# Mutating a nanobody against a KilA-N domain

The site on this gammaproteobacterial KilA-N DNA-binding domain-containing protein mixes aromatic and aliphatic side chains with charges of both signs. A binder has to cover nonpolar surface without stripping water from charged groups that it cannot pair.

Target sequence: MPAVEPILFAGVETLSLRQLDELNKLPKGTSFRWFKACVDQLHEGRDYHYLPADEQAEFIEQLKRAGQVYATSRHLVLLTRSGYQQMRSRSQG

Starting nanobody: QLQLVESGGGLVQAGGSMRLSCAASRNDPALPMGWHRQAPGKQRELVAKIFVRRTTYADSVKGRFTISRDNTKNTVYLQMNSLKVEDTAVYYCAADDMEEGVIYWGQGTQVTVSS

Backbone model:
């Protein structure tokens, strides 16, 4: 179901934590809790990209205006397909 | 409701070393944390920050300061080596709650570097 437009970052398609909550019909913050639970096994670049507010402010504001991330977001985590698959498999345990 | 407790500040001679600690009241391995400092008459500035395993430093402290994290203790450290008089400031621990978009601050710890 193409309900969500992926965010292109670093040459790959990604999804924000908001987009993952919406796609999976989960309460706000659920995908972030899953990310926190497995972050020790995830690799930046391969599984996710971290966008700190002081380095990516304009891009983050564009994503907020487009509704692709939560309006309160200051830093972002963008999940690659690999990162989402790992998070999803662990959240089902 | 996140509480940050700094410790480790004090007086040190130029060229010396000091380690600051910041204990967080919540177990959150993905909590962005960092250290800021404010010298008299100046604005608060970022010193170092850490997210999971990614670290970033202000140019003025690169090579002298090291930020690290112990997730078993929910504690972030700032190891300060080769201290200069210009490093004299109140150092504040900060944590940035990504879900709420709120920055939590500690009460600050004074670091005084004497020549």
């Amino acid at each position: 179901m193409p309900a969500v437009e992926p965010i292109l970052f670093a040459g790959v398609e990604t999804l924000s934590l908001r987009q993952l909550d919406e796609l999976n019909k989960l309460p706000k913050g659920t995908s972030f809790r899953w990310f926190k639970a497995c972050v020790d096994q995830l690799h930046e670049g391969r599984d996710y990209h971290y966008l700190p507010a002081d380095e990516q402010a304009e891009f983050i504001e564009q994503l907020k205006r487009a509704g692709q991330v939560y309006a309160t977001s200051r830093h972002l985590v963008l999940l690659t397909r690999s990162g989402y698959q790992q998070m999803r498999s662990r959240s089902q345990g | 409701q996140l509480q940050l407790v700094e410790s480790g500040g004090g007086l040190v001679q130029a060229g010396g070393s000091m380690r600051l600690s910041c204990a967080a009241s919540r177990n959150d391995p993905a909590l962005p944390m960092g250290w800021h400092r404010q010298a008299p008459g100046k604005q608060r500035e970022l010193v170092a920050k850490i997210f999971v395993r990614r670290t970033t430093y202000a140019d003025s402290v690169k090579g002298r300061f090291t930020i690290s994290r112990d997730n078993t203790k929910n504690t972030v450290y700032l190891q300060m080596n080769s201290l200069k008089v210009e490093d004299t400031a109140v150092y504040y621990c900060a944590a940035d709650d990504m879900e709420e978009g709120v920055i939590y601050w500690g009460q600050g710890t004074q670091v005084t570097v004497s020549s």

All structures and binding effects here are predicted in silico, not measured. Residues are numbered sequentially along each chain, without an antibody scheme. Each design mutates the running best, initially the starting nanobody, and is compared with it.

## Design 1: F51M

Phe51 in the binder's CDR2 packs against target Phe35, Tyr50 and Val77. With methionine, predicted affinity decreases. Only the Tyr50 contact survives, suggesting that a flexible chain cannot fill the space as the ring does.

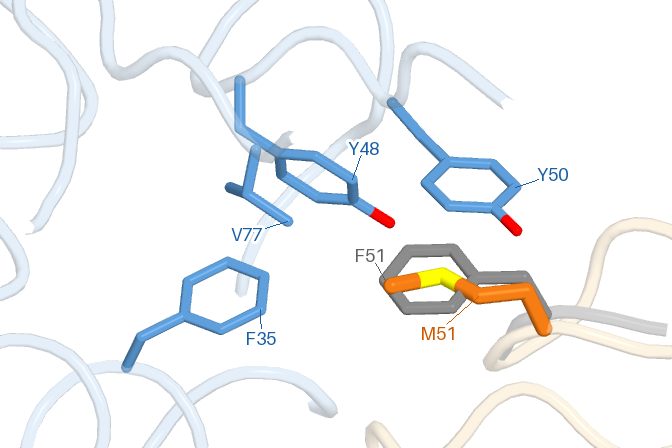
F51M beside target Phe35, Tyr50 and Val77, with the old side chain gray, the new one orange and target residues blue. In every panel, a dashed line is a polar contact in that particular model; the description keeps to bonds found in a majority of the models.

## Design 2: P29W

Pro29 in CDR1 rests on target Val39. Tryptophan here is computed to be unfavorable. It finds no stable contact, so the mutation probably gives up a small, useful one for bulk that goes unused.

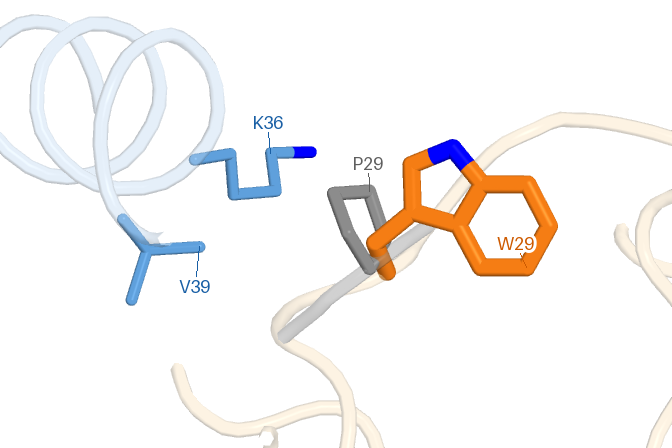
P29W near target Lys36 and Val39.

## Design 3: A30Y

Ala30 in CDR1 sits against Phe32, Phe35 and Lys36 of a target helix. The tyrosine variant is predicted to bind far worse. Tyr30 reaches target Lys36, Val39 and Asp40, hydrogen-bonding to the last, but leaves both phenylalanines. The ring seems too large for alanine's niche.

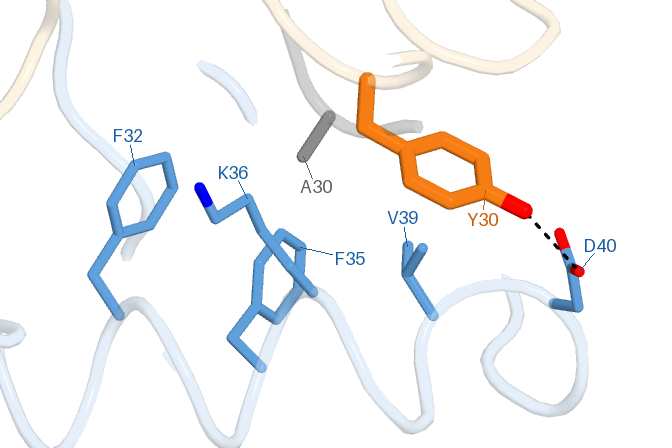
A30Y with target Phe32, Phe35, Lys36, Val39 and Asp40.

## Design 4: V52I

Val52 in CDR2 touches target Val39. Isoleucine leaves predicted affinity about the same, so valine stays. Ile52 adds a contact with target Phe35 while binder Ala30 loses target Lys36, and such shifts may cancel.

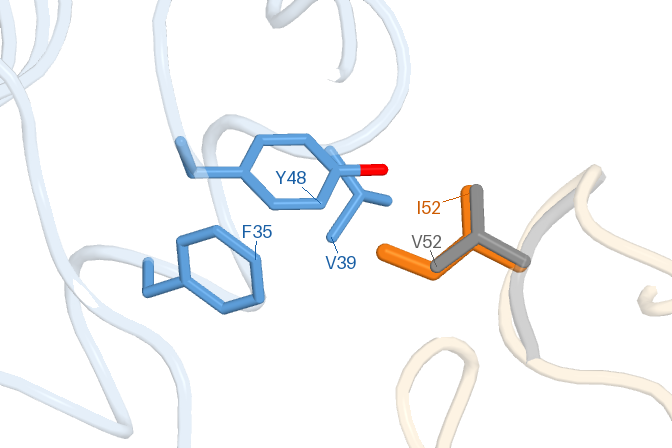
V52I near target Phe35, Val39 and Tyr48.

## Design 5: E100L

Glu100 in CDR3 only grazes target Thr72. Leucine is computed to be about neutral and is not kept. It makes the same glancing contact, presumably too little for its chemistry to matter in this background.

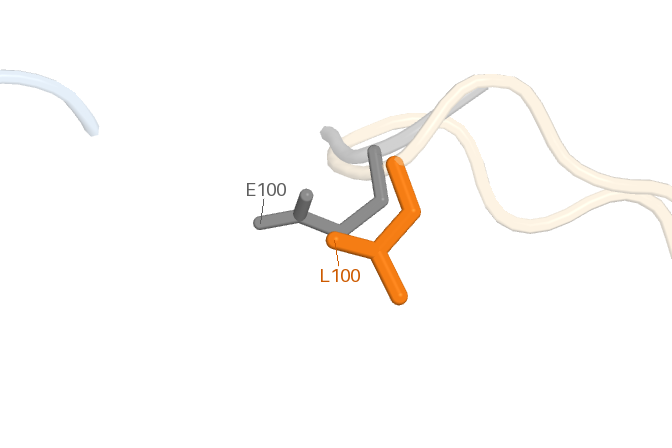
E100L, with no target residue close enough to be drawn.

## Design 6: A30L

Leucine replaces the binder's Ala30, whose neighbors are target Phe32, Phe35 and Lys36. Predicted affinity decreases sharply. Leu30 keeps these partners and adds target Val39, but binder Phe51 loses target Phe35 and binder Met98 loses target Leu76. Taken with the tyrosine result, this suggests that bulk here disturbs the surrounding fit.

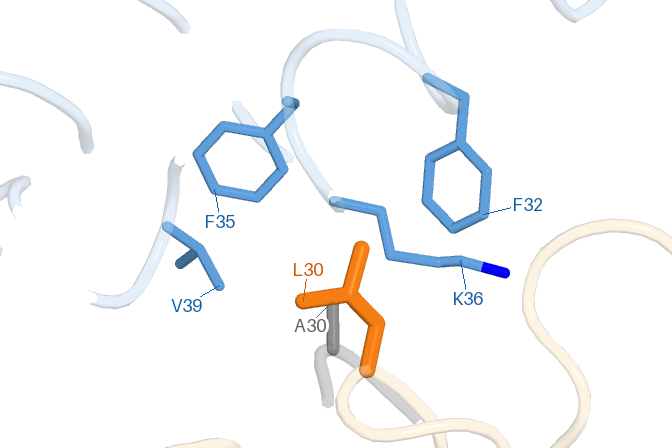
A30L against target Phe32, Phe35, Lys36 and Val39.

## Design 7: I103H

Ile103 in CDR3 lies against Arg74 in a target loop. Histidine is predicted to boost binding, and this design becomes the running best. His103 hydrogen-bonds to the arginine. A neutral imidazole can accept a bond from a guanidinium group, which plausibly suits this neighbor better than a hydrocarbon does.

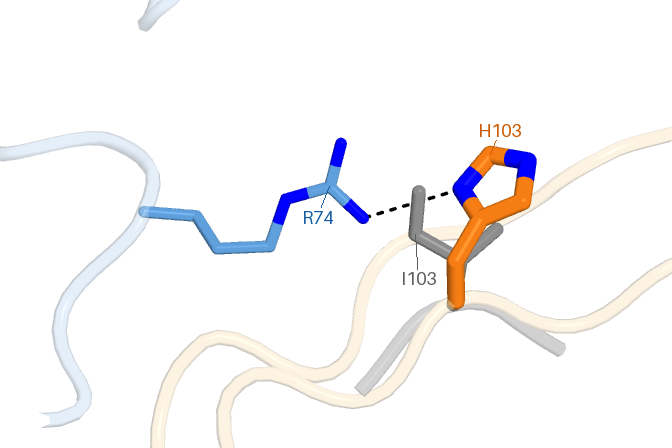
I103H beside target Arg74.

## Design 8: E99L

Glu99 in CDR3 leans on target Phe32. With leucine, predicted affinity increases, and E99L joins I103H in the running best. Leu99 nestles among target Gly29, Phe32 and Tyr70, and its backbone hydrogen-bonds to target Thr72.

Its neighbors in the binder gain too: Met98 reaches target Val77, Glu100 forms a salt bridge with target Lys28, and Gly101 makes a backbone-to-backbone hydrogen bond with target Thr72. Leucine is easier to bury against aromatic rings than a carboxylate, which may let the whole loop settle closer.

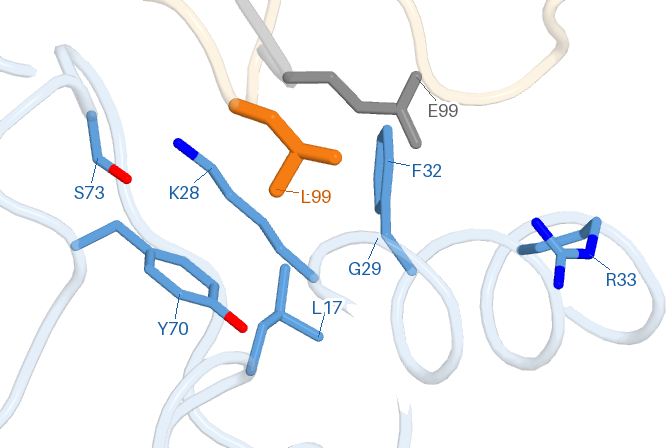
E99L among target Lys28, Gly29, Phe32 and Tyr70.

## Design 9: F51M

In the I103H+E99L background, binder Phe51 still contacts target Phe35, Tyr50 and Val77. Methionine is again inferior by the score. It holds only Tyr50, so the changes in CDR3 apparently do not relieve the need for the ring.

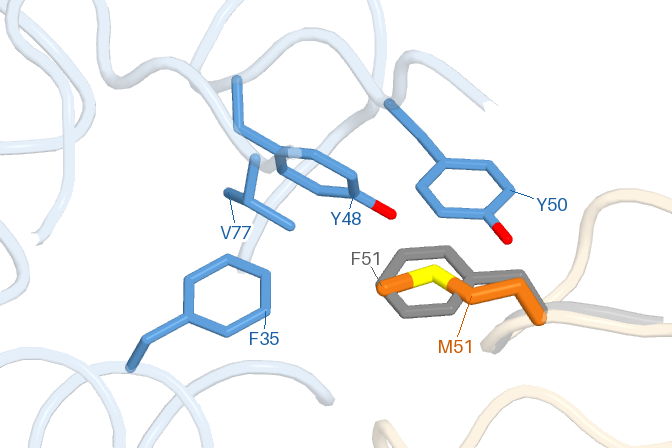
F51M with target Phe35, Tyr48, Tyr50 and Val77.

## Design 10: D96E

Asp96 in CDR3 fits against target Arg74 and His75, with a salt bridge to the first and a hydrogen bond to the second. Glutamate is computed to be strongly unfavorable. Both polar links persist, but the packing against Arg74 goes, as does binder Gly101's backbone bond to it. The extra methylene probably upsets a close fit, even with the charge conserved.

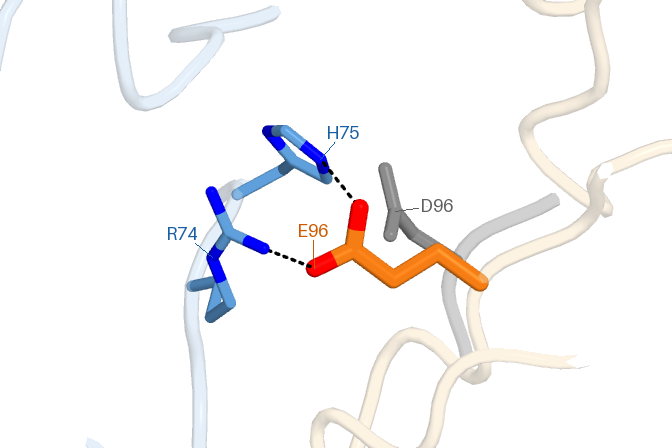
D96E beside target Arg74 and His75.

## Design 11: H103Y

In the running best, binder His103 now only brushes target Arg74. Tyrosine is predicted to diminish binding greatly. Its own contact is equally faint and does not explain the result. The effect may be indirect, since binder Lys49, Met98 and Glu100 lose target Glu55, Val77 and Lys28, respectively.

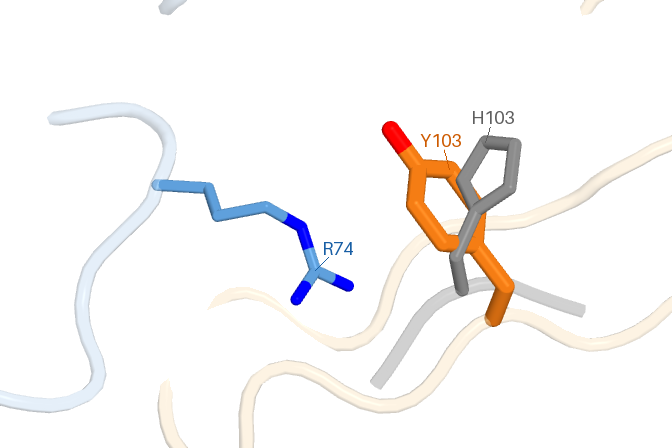
H103Y near target Arg74.

## Design 12: M98E

Met98 in CDR3 lies among target Phe32, His75, Leu76 and Val77. The glutamate design is far inferior by the score. Glu98 gains a hydrogen bond to the backbone of target Arg74 but loses Leu76 and Val77. That bond probably cannot repay the cost of burying a charge in a largely nonpolar patch.

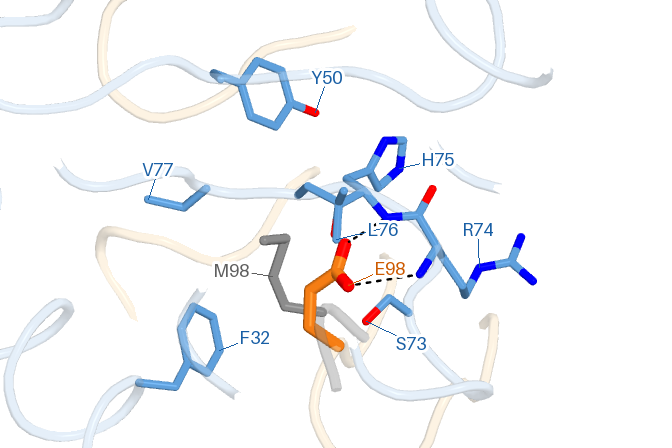
M98E among target Phe32, Arg74, His75, Leu76 and Val77.

## Design 13: L99G

Binder Leu99 covers target Gly29, Phe32 and Tyr70 and bonds through its backbone to Thr72. With glycine, predicted affinity decreases steeply. Only a faint touch on Phe32 remains. The benefit of E99L therefore seems to involve leucine's packing, beyond simply removing a charge.

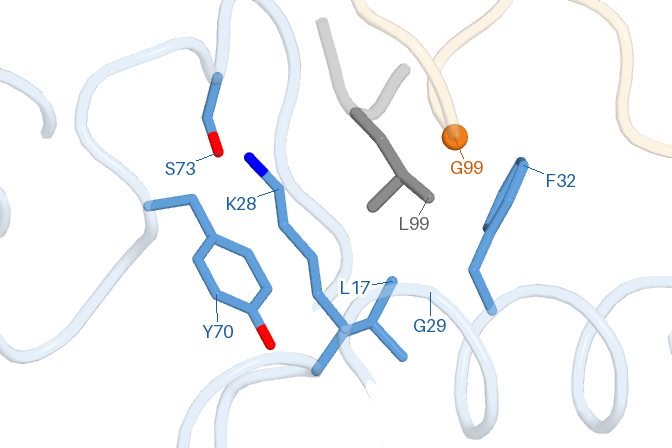
L99G with target Gly29, Phe32 and Tyr70.

## Design 14: P29N

Binder Pro29 now contacts both Lys36 and Val39 of the target. The asparagine variant is predicted to bind about equally well, and proline stays. Asn29 hydrogen-bonds to the backbone of Lys36, which may make up for the lost packing in a way that tryptophan does not.

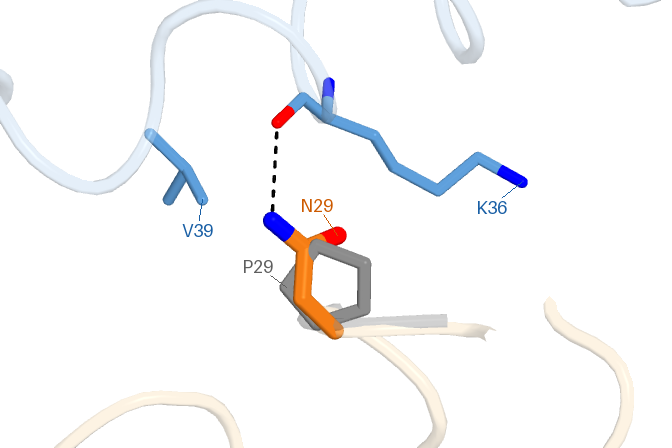
P29N near target Lys36 and Val39.

## Design 15: K49M

Lys49 in CDR2 forms salt bridges with target Asp54 and Glu55. Methionine is predicted to diminish binding. Similar in shape but uncharged, it makes no lasting target contact, which points to the positive charge as the useful feature.

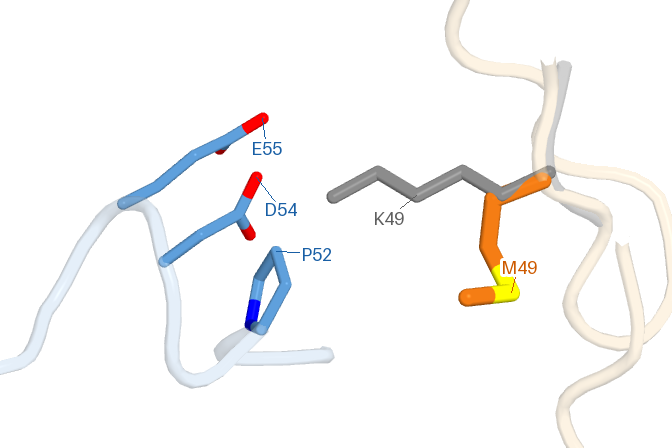
K49M near target Pro52, Asp54 and Glu55.

## Design 16: F51Q

Glutamine replaces binder Phe51 against target Phe35, Tyr50 and Val77. The mutation is computed to be highly unfavorable. Like methionine, glutamine retains only Tyr50, and its larger penalty may reflect a polar amide in hydrophobic surroundings.

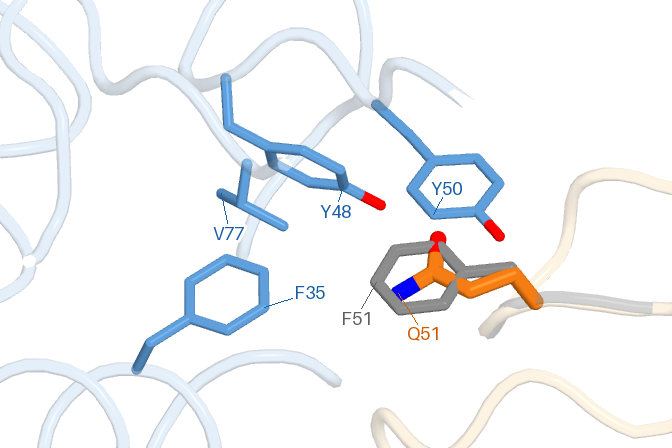
F51Q beside target Phe35, Tyr50 and Val77.

## Design 17: D28V

Asp28 in CDR1 makes a salt bridge with target Lys36. The valine design is predicted to bind worse. Val28 has no steady partner, and losing the charge pair is the likely cause.

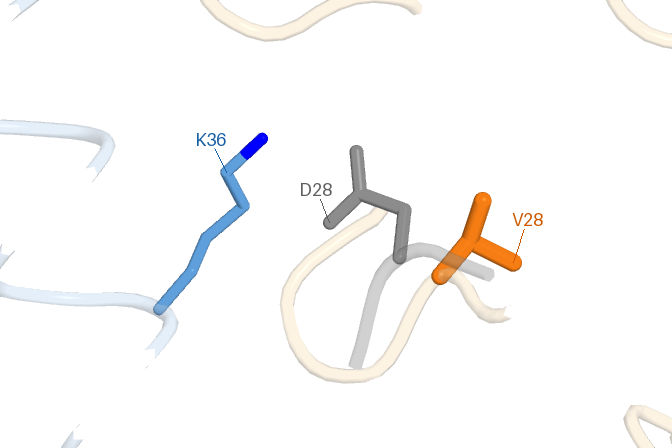
D28V near target Lys36.

## The final design

The overall best is design 8, E99L+I103H. It is predicted to bind far better than the starting nanobody, and its interface is modelled with confidence.

Final sequence: QLQLVESGGGLVQAGGSMRLSCAASRNDPALPMGWHRQAPGKQRELVAKIFVRRTTYADSVKGRFTISRDNTKNTVYLQMNSLKVEDTAVYYCAADDMLEGVHYWGQGTQVTVSS

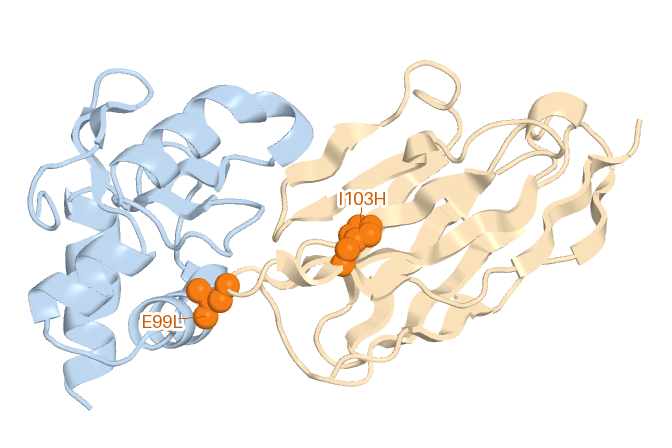
The final complex, with the target pale blue, the binder pale orange and the E99L+I103H side chains as orange spheres.

## What this target wants from a binder

The predictions favor nonpolar side chains at three binder positions: phenylalanine at 51 against target Phe35, Tyr50 and Val77, and methionine at 98 and leucine at 99 around target Phe32. Binder position 30 does best as a small alanine.

Around these, the predictions favor matched charges: binder Asp28 with target Lys36, binder Lys49 with target Asp54 and Glu55, and the binder's short Asp96 with target Arg74. Histidine is preferred at binder position 103 over isoleucine or tyrosine, although its hydrogen bond comes and goes.

P29N, V52I and E100L are computed to be about neutral, though E100L is tested only before Glu100 gains its salt bridge. The changes to avoid, by these predictions, are bulk at binder position 30, tryptophan at 29, loss of the ring at 51, a longer acid at 96, a carboxylate at 98 or 99, glycine at 99, and nonpolar replacements for the charges at 28 and 49.